# Side-chain swaps in a minibinder against a polyhydroxyalkanoic acid system protein

The target was a polyhydroxyalkanoic acid system protein from Myxococcota.

Target sequence: MDNGEHFMATIRITESHNLGVDTAKSRVTVFEEMLSKFGVKLNWSGNKASFKGIGVSGSMSVSEQDVTVEIKLGMMARAAGVDGDRLKGSISRRLREAFDAE

Starting minibinder: NISPELLETLKELVKAVIELEGDDEEQKKKIIALVRKAAALFKKEGFTGEEASAIMEEKLAKINEELGGKLTQDQVNSIKFYIVLMIENQ

A model of the two together, with the target as the first chain:
């Protein structure tokens, strides 16, 4: 029936903000820079972005009230020791810090 | 600056990624083992994750070119990412 791929832990994070979409988008560029250092590149279309690398893929969506990040972890990432729960917490904390910075 | 064993491990890793077809489980396990071995060798030779990343930027690009330039930059960056992660998680 289904020959499709089945990776994945899927991580979904939503962090609220009251910055407006333009400011929030500029604040997540620090996160974007972090991702590029690890070999993952964001592909933006408007206020949504996607990314794909070996063993990881996902998306980010920026709105007037929040940012949502979705990450799919494949076997390589899990074998390398990426823990989905800890990653979720780390990303949530970084987004919160980015939105609360002055 | 890195040992011959580490350089050979990086060469084997690039070859394995080039040879990867789809989601073959045995090929993925081989790649994971090589990533783990490379990380262990970088640590044994006294490199931090940041130092290893800089070395790999030069060495993986050269290895890829020697093997026909078949990996994209994104694939090279992913190799660096997983090796650095394993260095830092130990």

The structures and binding effects described here, however plausible, were computed and not measured.

1. D74L ranked higher than the starting design and became the parent. In binder helix 4, Asp74 had formed a salt bridge with target Lys41, whereas leucine lay against Gly39 and Val40 of the same target loop. In this setting, nonpolar packing apparently made up for the lost charge pair.

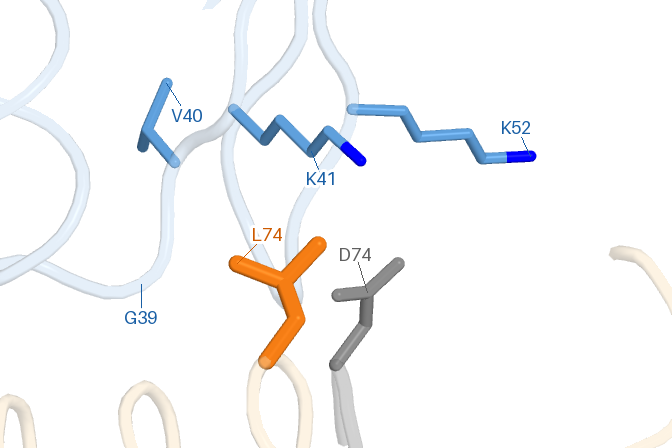
D74L beside target Gly39, Val40 and Lys41, with the old side chain gray, the new one orange and target residues blue. These views use one predicted model apiece and draw its polar contacts as dashes; a bond that most other predictions lack is treated as absent in the text.

2. With K28M+Q75F, computed binding went up, and both swaps were kept. Lys28 in binder helix 2 had lacked a steady partner, but methionine reached target Ile54, Met75 and Met76. In helix 4, Phe75 packed against target Ile54, which glutamine had only grazed. Binder Val17 also gained contact with that isoleucine, and binder Glu25 and Lys29 with target Met75. Covering this hydrophobic patch probably helped, though neither swap was tested alone.

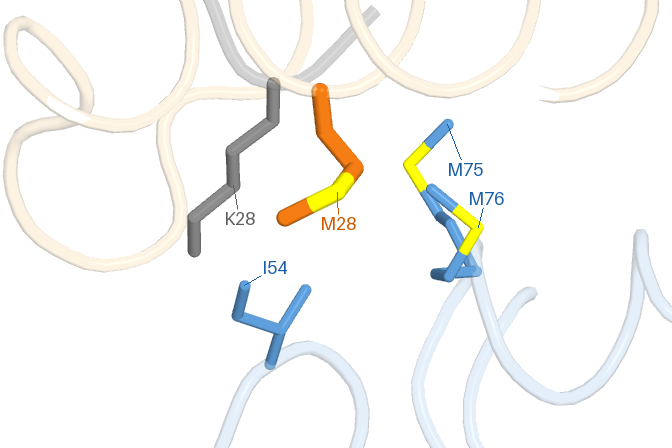
K28M with target Ile54, Met75 and Met76.

3. I32L+Y82S+N89M ranked far lower than the parent and yielded no reliable bound structure. Binder Ile32 had rested on target Met75, Met76 and Ala79, while binder Asn89 had hydrogen-bonded to the backbone of target Ala80. Binder Tyr82 had hydrogen-bonded to the target's Ile54 backbone and packed against Ile54, Met76, Ala77 and Ala80. Serine is too small to replace that ring, a plausible cause, although the other swaps may have contributed.

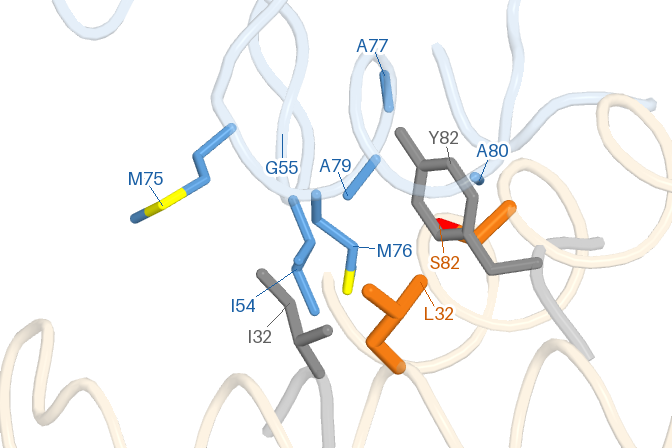
Y82S and I32L near target Ile54, Met75, Met76, Ala79 and Ala80.

4. Y82E+L85F was computed to be strongly unfavorable. The binder could not be placed with confidence, so only the old contacts offered clues. Glutamate would put a charge where Tyr82 had met a nonpolar surface, and phenylalanine might crowd the spot where binder Leu85 had touched target Ala80.

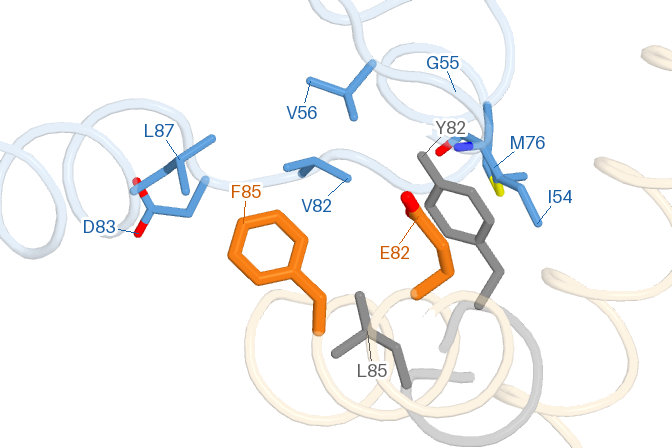
Y82E and L85F near target Ile54, Met76 and Val82.

5. For V35L+F75Y+N89W, the predicted effect was strongly negative, and the binding arrangement became uncertain. In the parent, Val35 had contacted target Met76, and Phe75 target Ile54. The most drastic chemical change was at binder position 89, where bulky tryptophan may have been unable to reproduce asparagine's hydrogen bond to target Ala80.

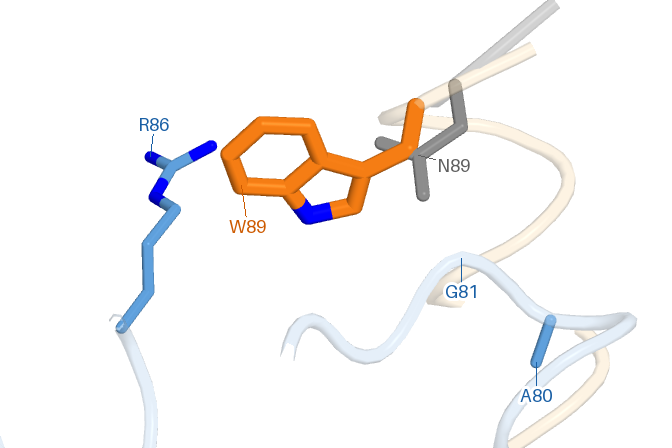
N89W beside target Ala80, Gly81 and Arg86.

6. I31L+V35M+V84S was predicted to stabilize the complex and became the new parent. In binder helix 2, Leu31 only brushed target Met76, against which isoleucine had packed, while Met35 kept valine's contact with that residue. Binder position 84 had no steady target partner before or after. Flexible methionine may have fitted better, but the contacts did not explain the gain.

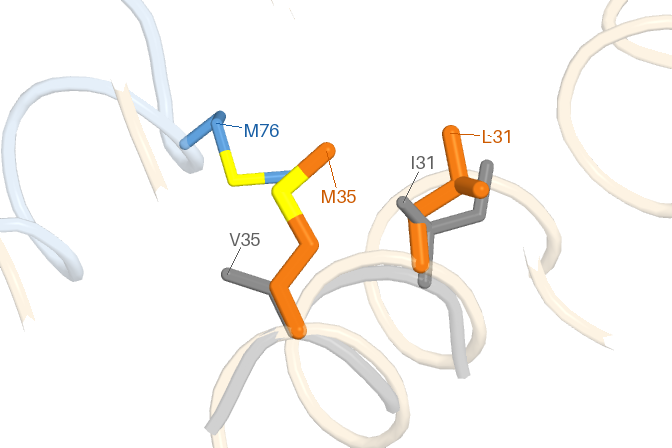
V35M and I31L around target Met76.

7. Computed binding went down with N77H. Asn77, in helix 4 of the parent, had hydrogen-bonded to the backbone of target Ser36, whereas histidine merely skimmed target Ser36, Lys37 and Gly39. The ring presumably could not match the geometry of the smaller amide.

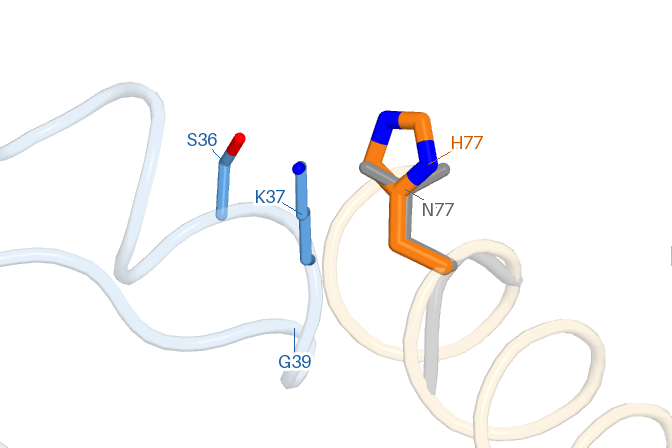
N77H next to target Ser36, Lys37 and Gly39.

8. L74N+S78A ranked lower. The parent's Leu74 lay against target Ser36 and Gly39; asparagine kept the Gly39 contact and hydrogen-bonded to the backbone of target Val40. Binder Ala78 settled against target Phe38 and Ile54, which serine had scarcely reached. However, binder Met28 lost target Ile54 and binder Asn77 lost its hydrogen bond, perhaps outweighing the local gains.

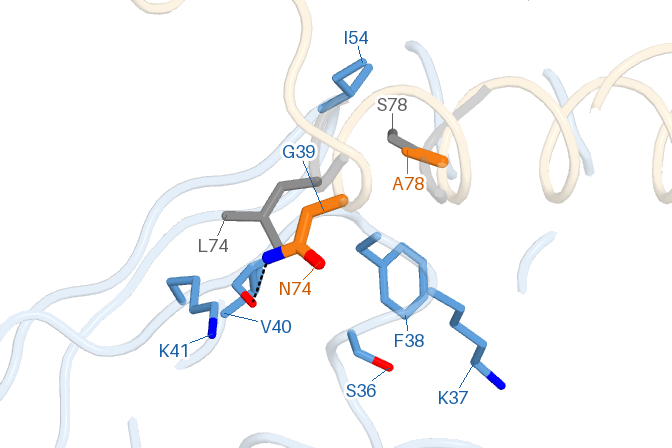
L74N and S78A with target Ser36, Phe38, Gly39, Val40 and Ile54.

9. L31Y+N89L was predicted to destabilize the complex greatly, and no dependable pose emerged. A leucine side chain cannot make the hydrogen bond that binder Asn89 had offered target Ala80. Tyrosine also added bulk where binder Leu31 had lightly touched target Met76, so either swap could have been responsible.

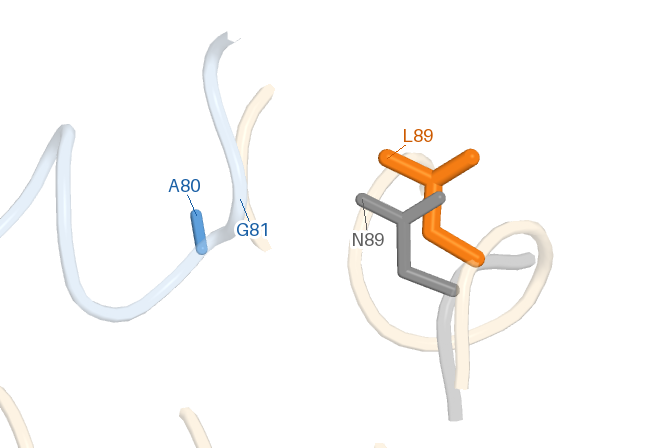
N89L, laid onto the parent's pose, beside target Ala80 and Gly81.

10. M28V+L74Q+Y82I sent computed binding sharply down and left the binder's placement unresolved. Shorter, branched residues replaced binder Met28 and Tyr82, both of which had covered target Ile54 and Met76, while polar glutamine replaced Leu74 beside target Gly39. Reduced reach and removal of the tyrosine hydroxyl were likely costs, though their shares could not be separated.

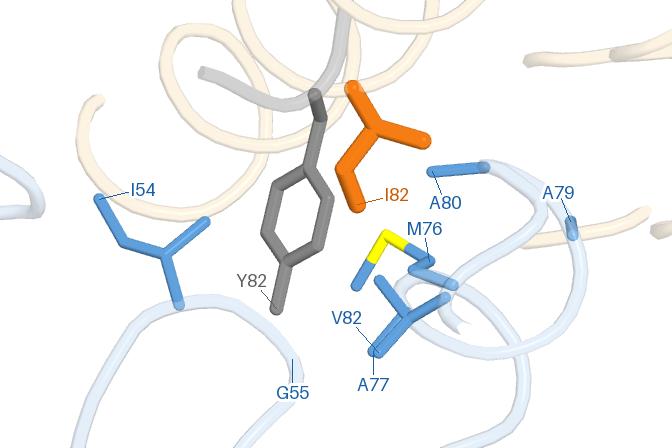
Y82I among target Ile54, Met76, Ala77 and Ala80.

11. The predicted effect of E25R+F81H was negative. Arg25 in binder helix 2 retained glutamate's contact with target Met75. In helix 4, Phe81 had packed against target Phe38 and Val82, but histidine met Lys37 and Phe38 instead. Binder Leu85 also lost target Val82, and binder Asn77 its hydrogen bond. The smaller, more polar ring may have suited this patch less well, even though binder Ser78 and Tyr82 gained packing against target Phe38.

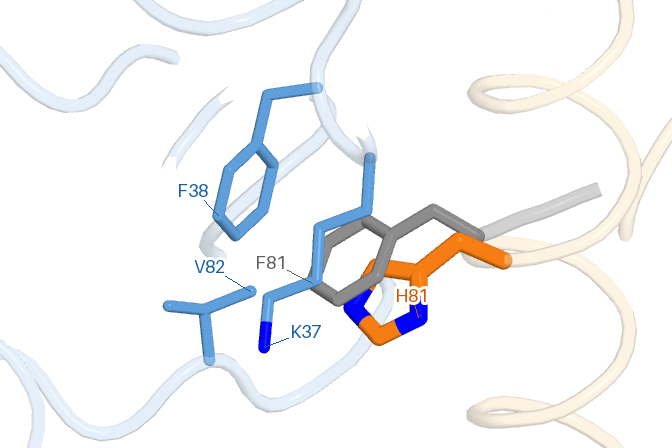
F81H with target Lys37, Phe38 and Val82.

12. E25L left computed binding essentially unchanged and was not adopted. Leucine contacted target Met75, as glutamate had. Binder Lys29 lost its contact with that methionine, and the salt bridge from binder Asp23 to target Lys52 disappeared, suggesting that these interactions were either minor or compensated for.

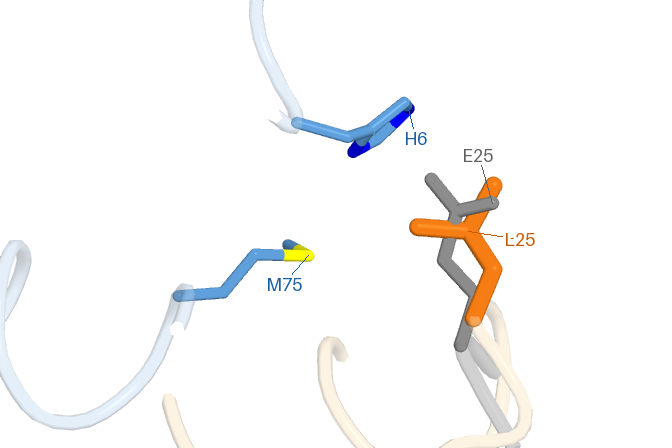
E25L near target His6 and Met75.

13. The variant L20I+N77F ranked far below the parent. In a binder loop, Leu20 had grazed target Ile54, while isoleucine made no lasting contact. Binder Phe77 gave up the hydrogen bond to target Ser36 for glancing contact with Ser36 and Lys37. As with histidine, a ring seemed a poor substitute for asparagine, although the loop swap may have added to the loss.

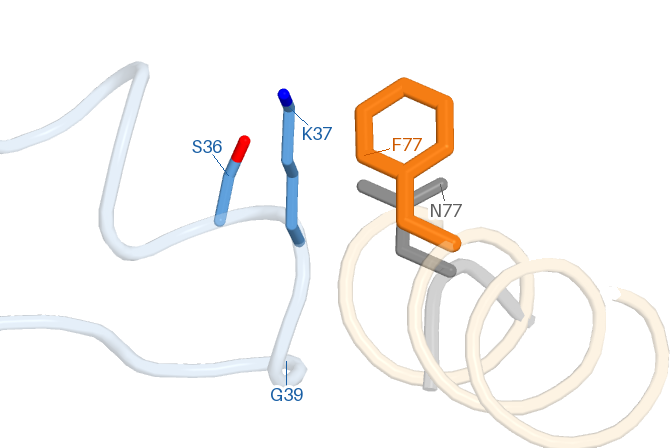
N77F beside target Ser36, Lys37 and Gly39.

14. L74D, which reversed the first swap, ranked about level with the parent, so Leu74 stayed. Aspartate touched target Gly39 and restored the salt bridge to target Lys41. Binder Gln90 gained a hydrogen bond to the backbone of target Ala79, while binder Asn77 lost its own to Ser36. These changes may have canceled out; leucine's earlier advantage apparently depended on the surrounding sequence.

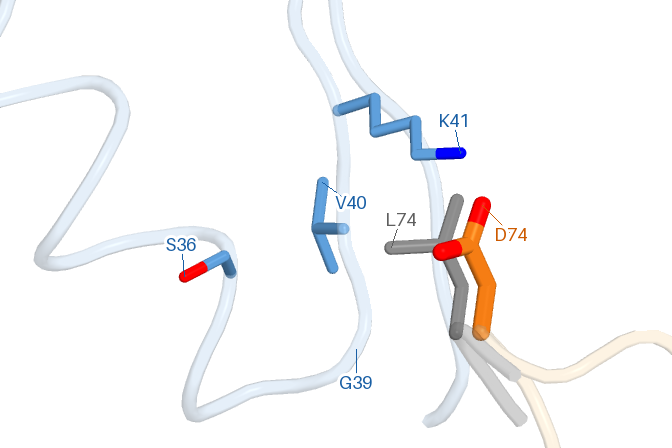
L74D with target Ser36, Gly39, Val40 and Lys41.

15. F81I+L85I was computed to be highly unfavorable. Binder Ile81 still met target Phe38, and Ile85 target Ala80, but both lost target Val82. The binder's Asp23 salt bridge and its Met28 contact with target Ile54 also vanished. Both replacements were hydrophobic, so shape and reach probably mattered beyond nonpolar character alone.

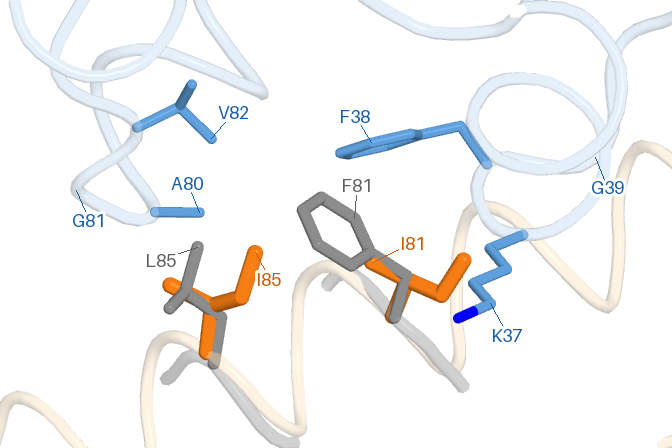
L85I and F81I near target Phe38, Ala80 and Val82.

16. With E25G+F81K, computed binding went down steeply. Glycine removed the side chain that had touched target Met75 and may have loosened binder helix 2. Binder Lys81 kept contact with target Phe38, but neither it nor binder Leu85 reached target Val82 any longer. A charged residue was probably ill suited to this nonpolar site.

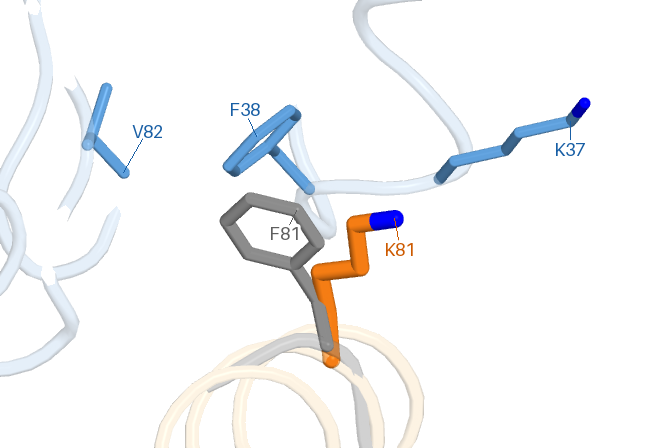
F81K beside target Lys37, Phe38 and Val82.

17. L31Y+L74K had a large negative predicted effect. Binder Tyr31 packed against target Ile54 and Met76, where leucine had only brushed the latter, but binder Lys74 lost target Ser36 and hardly reached Gly39. Although binder Phe81 gained target Lys37, the binder lost its Asp23 salt bridge, its Asn77 hydrogen bond and its Met28 contact with target Ile54. Tyrosine may have displaced that methionine, and lysine may have been repelled by target Lys41.

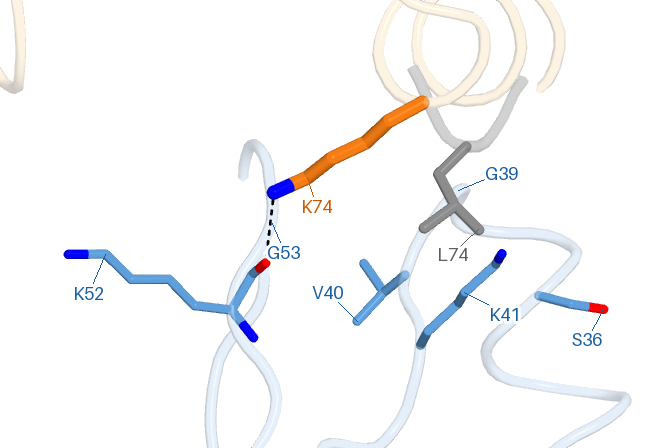
L74K near target Ser36, Gly39, Lys41 and Lys52.

The best design overall was variant 6, which carried K28M+I31L+V35M+D74L+Q75F+V84S and ranked far higher than the start, with a confidently predicted interface.

Final sequence: NISPELLETLKELVKAVIELEGDDEEQMKKLIALMRKAAALFKKEGFTGEEASAIMEEKLAKINEELGGKLTQLFVNSIKFYISLMIENQ

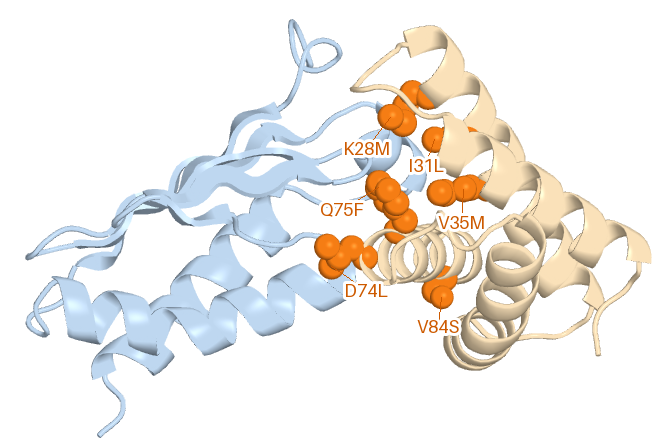
The whole final complex, with the target pale blue, the binder pale orange and side chains that differ from the start as orange spheres.

The predictions favored broad hydrophobic coverage of target Ile54, Met75 and Met76, supplied by flexible methionines at binder positions 28 and 35, aliphatic Val17 and Ile32, and aromatic Phe75 and Tyr82. Across target Phe38, Ala80 and Val82, they favored the shape and reach of binder Phe81 and Leu85. The preferred polar contacts ran from binder Asn77, Tyr82 and Asn89 to the target backbone at Ser36, Ile54 and Ala80, respectively. Binder position 25 accepted glutamate or leucine, and position 74 ultimately accepted leucine or aspartate.

The predictions argued against replacing binder Tyr82 or Asn89, and against rings at position 77, tyrosine at 31, lysine at 74, and smaller or charged residues at 81. Most of these swaps came in combinations, so their individual effects remained inferences.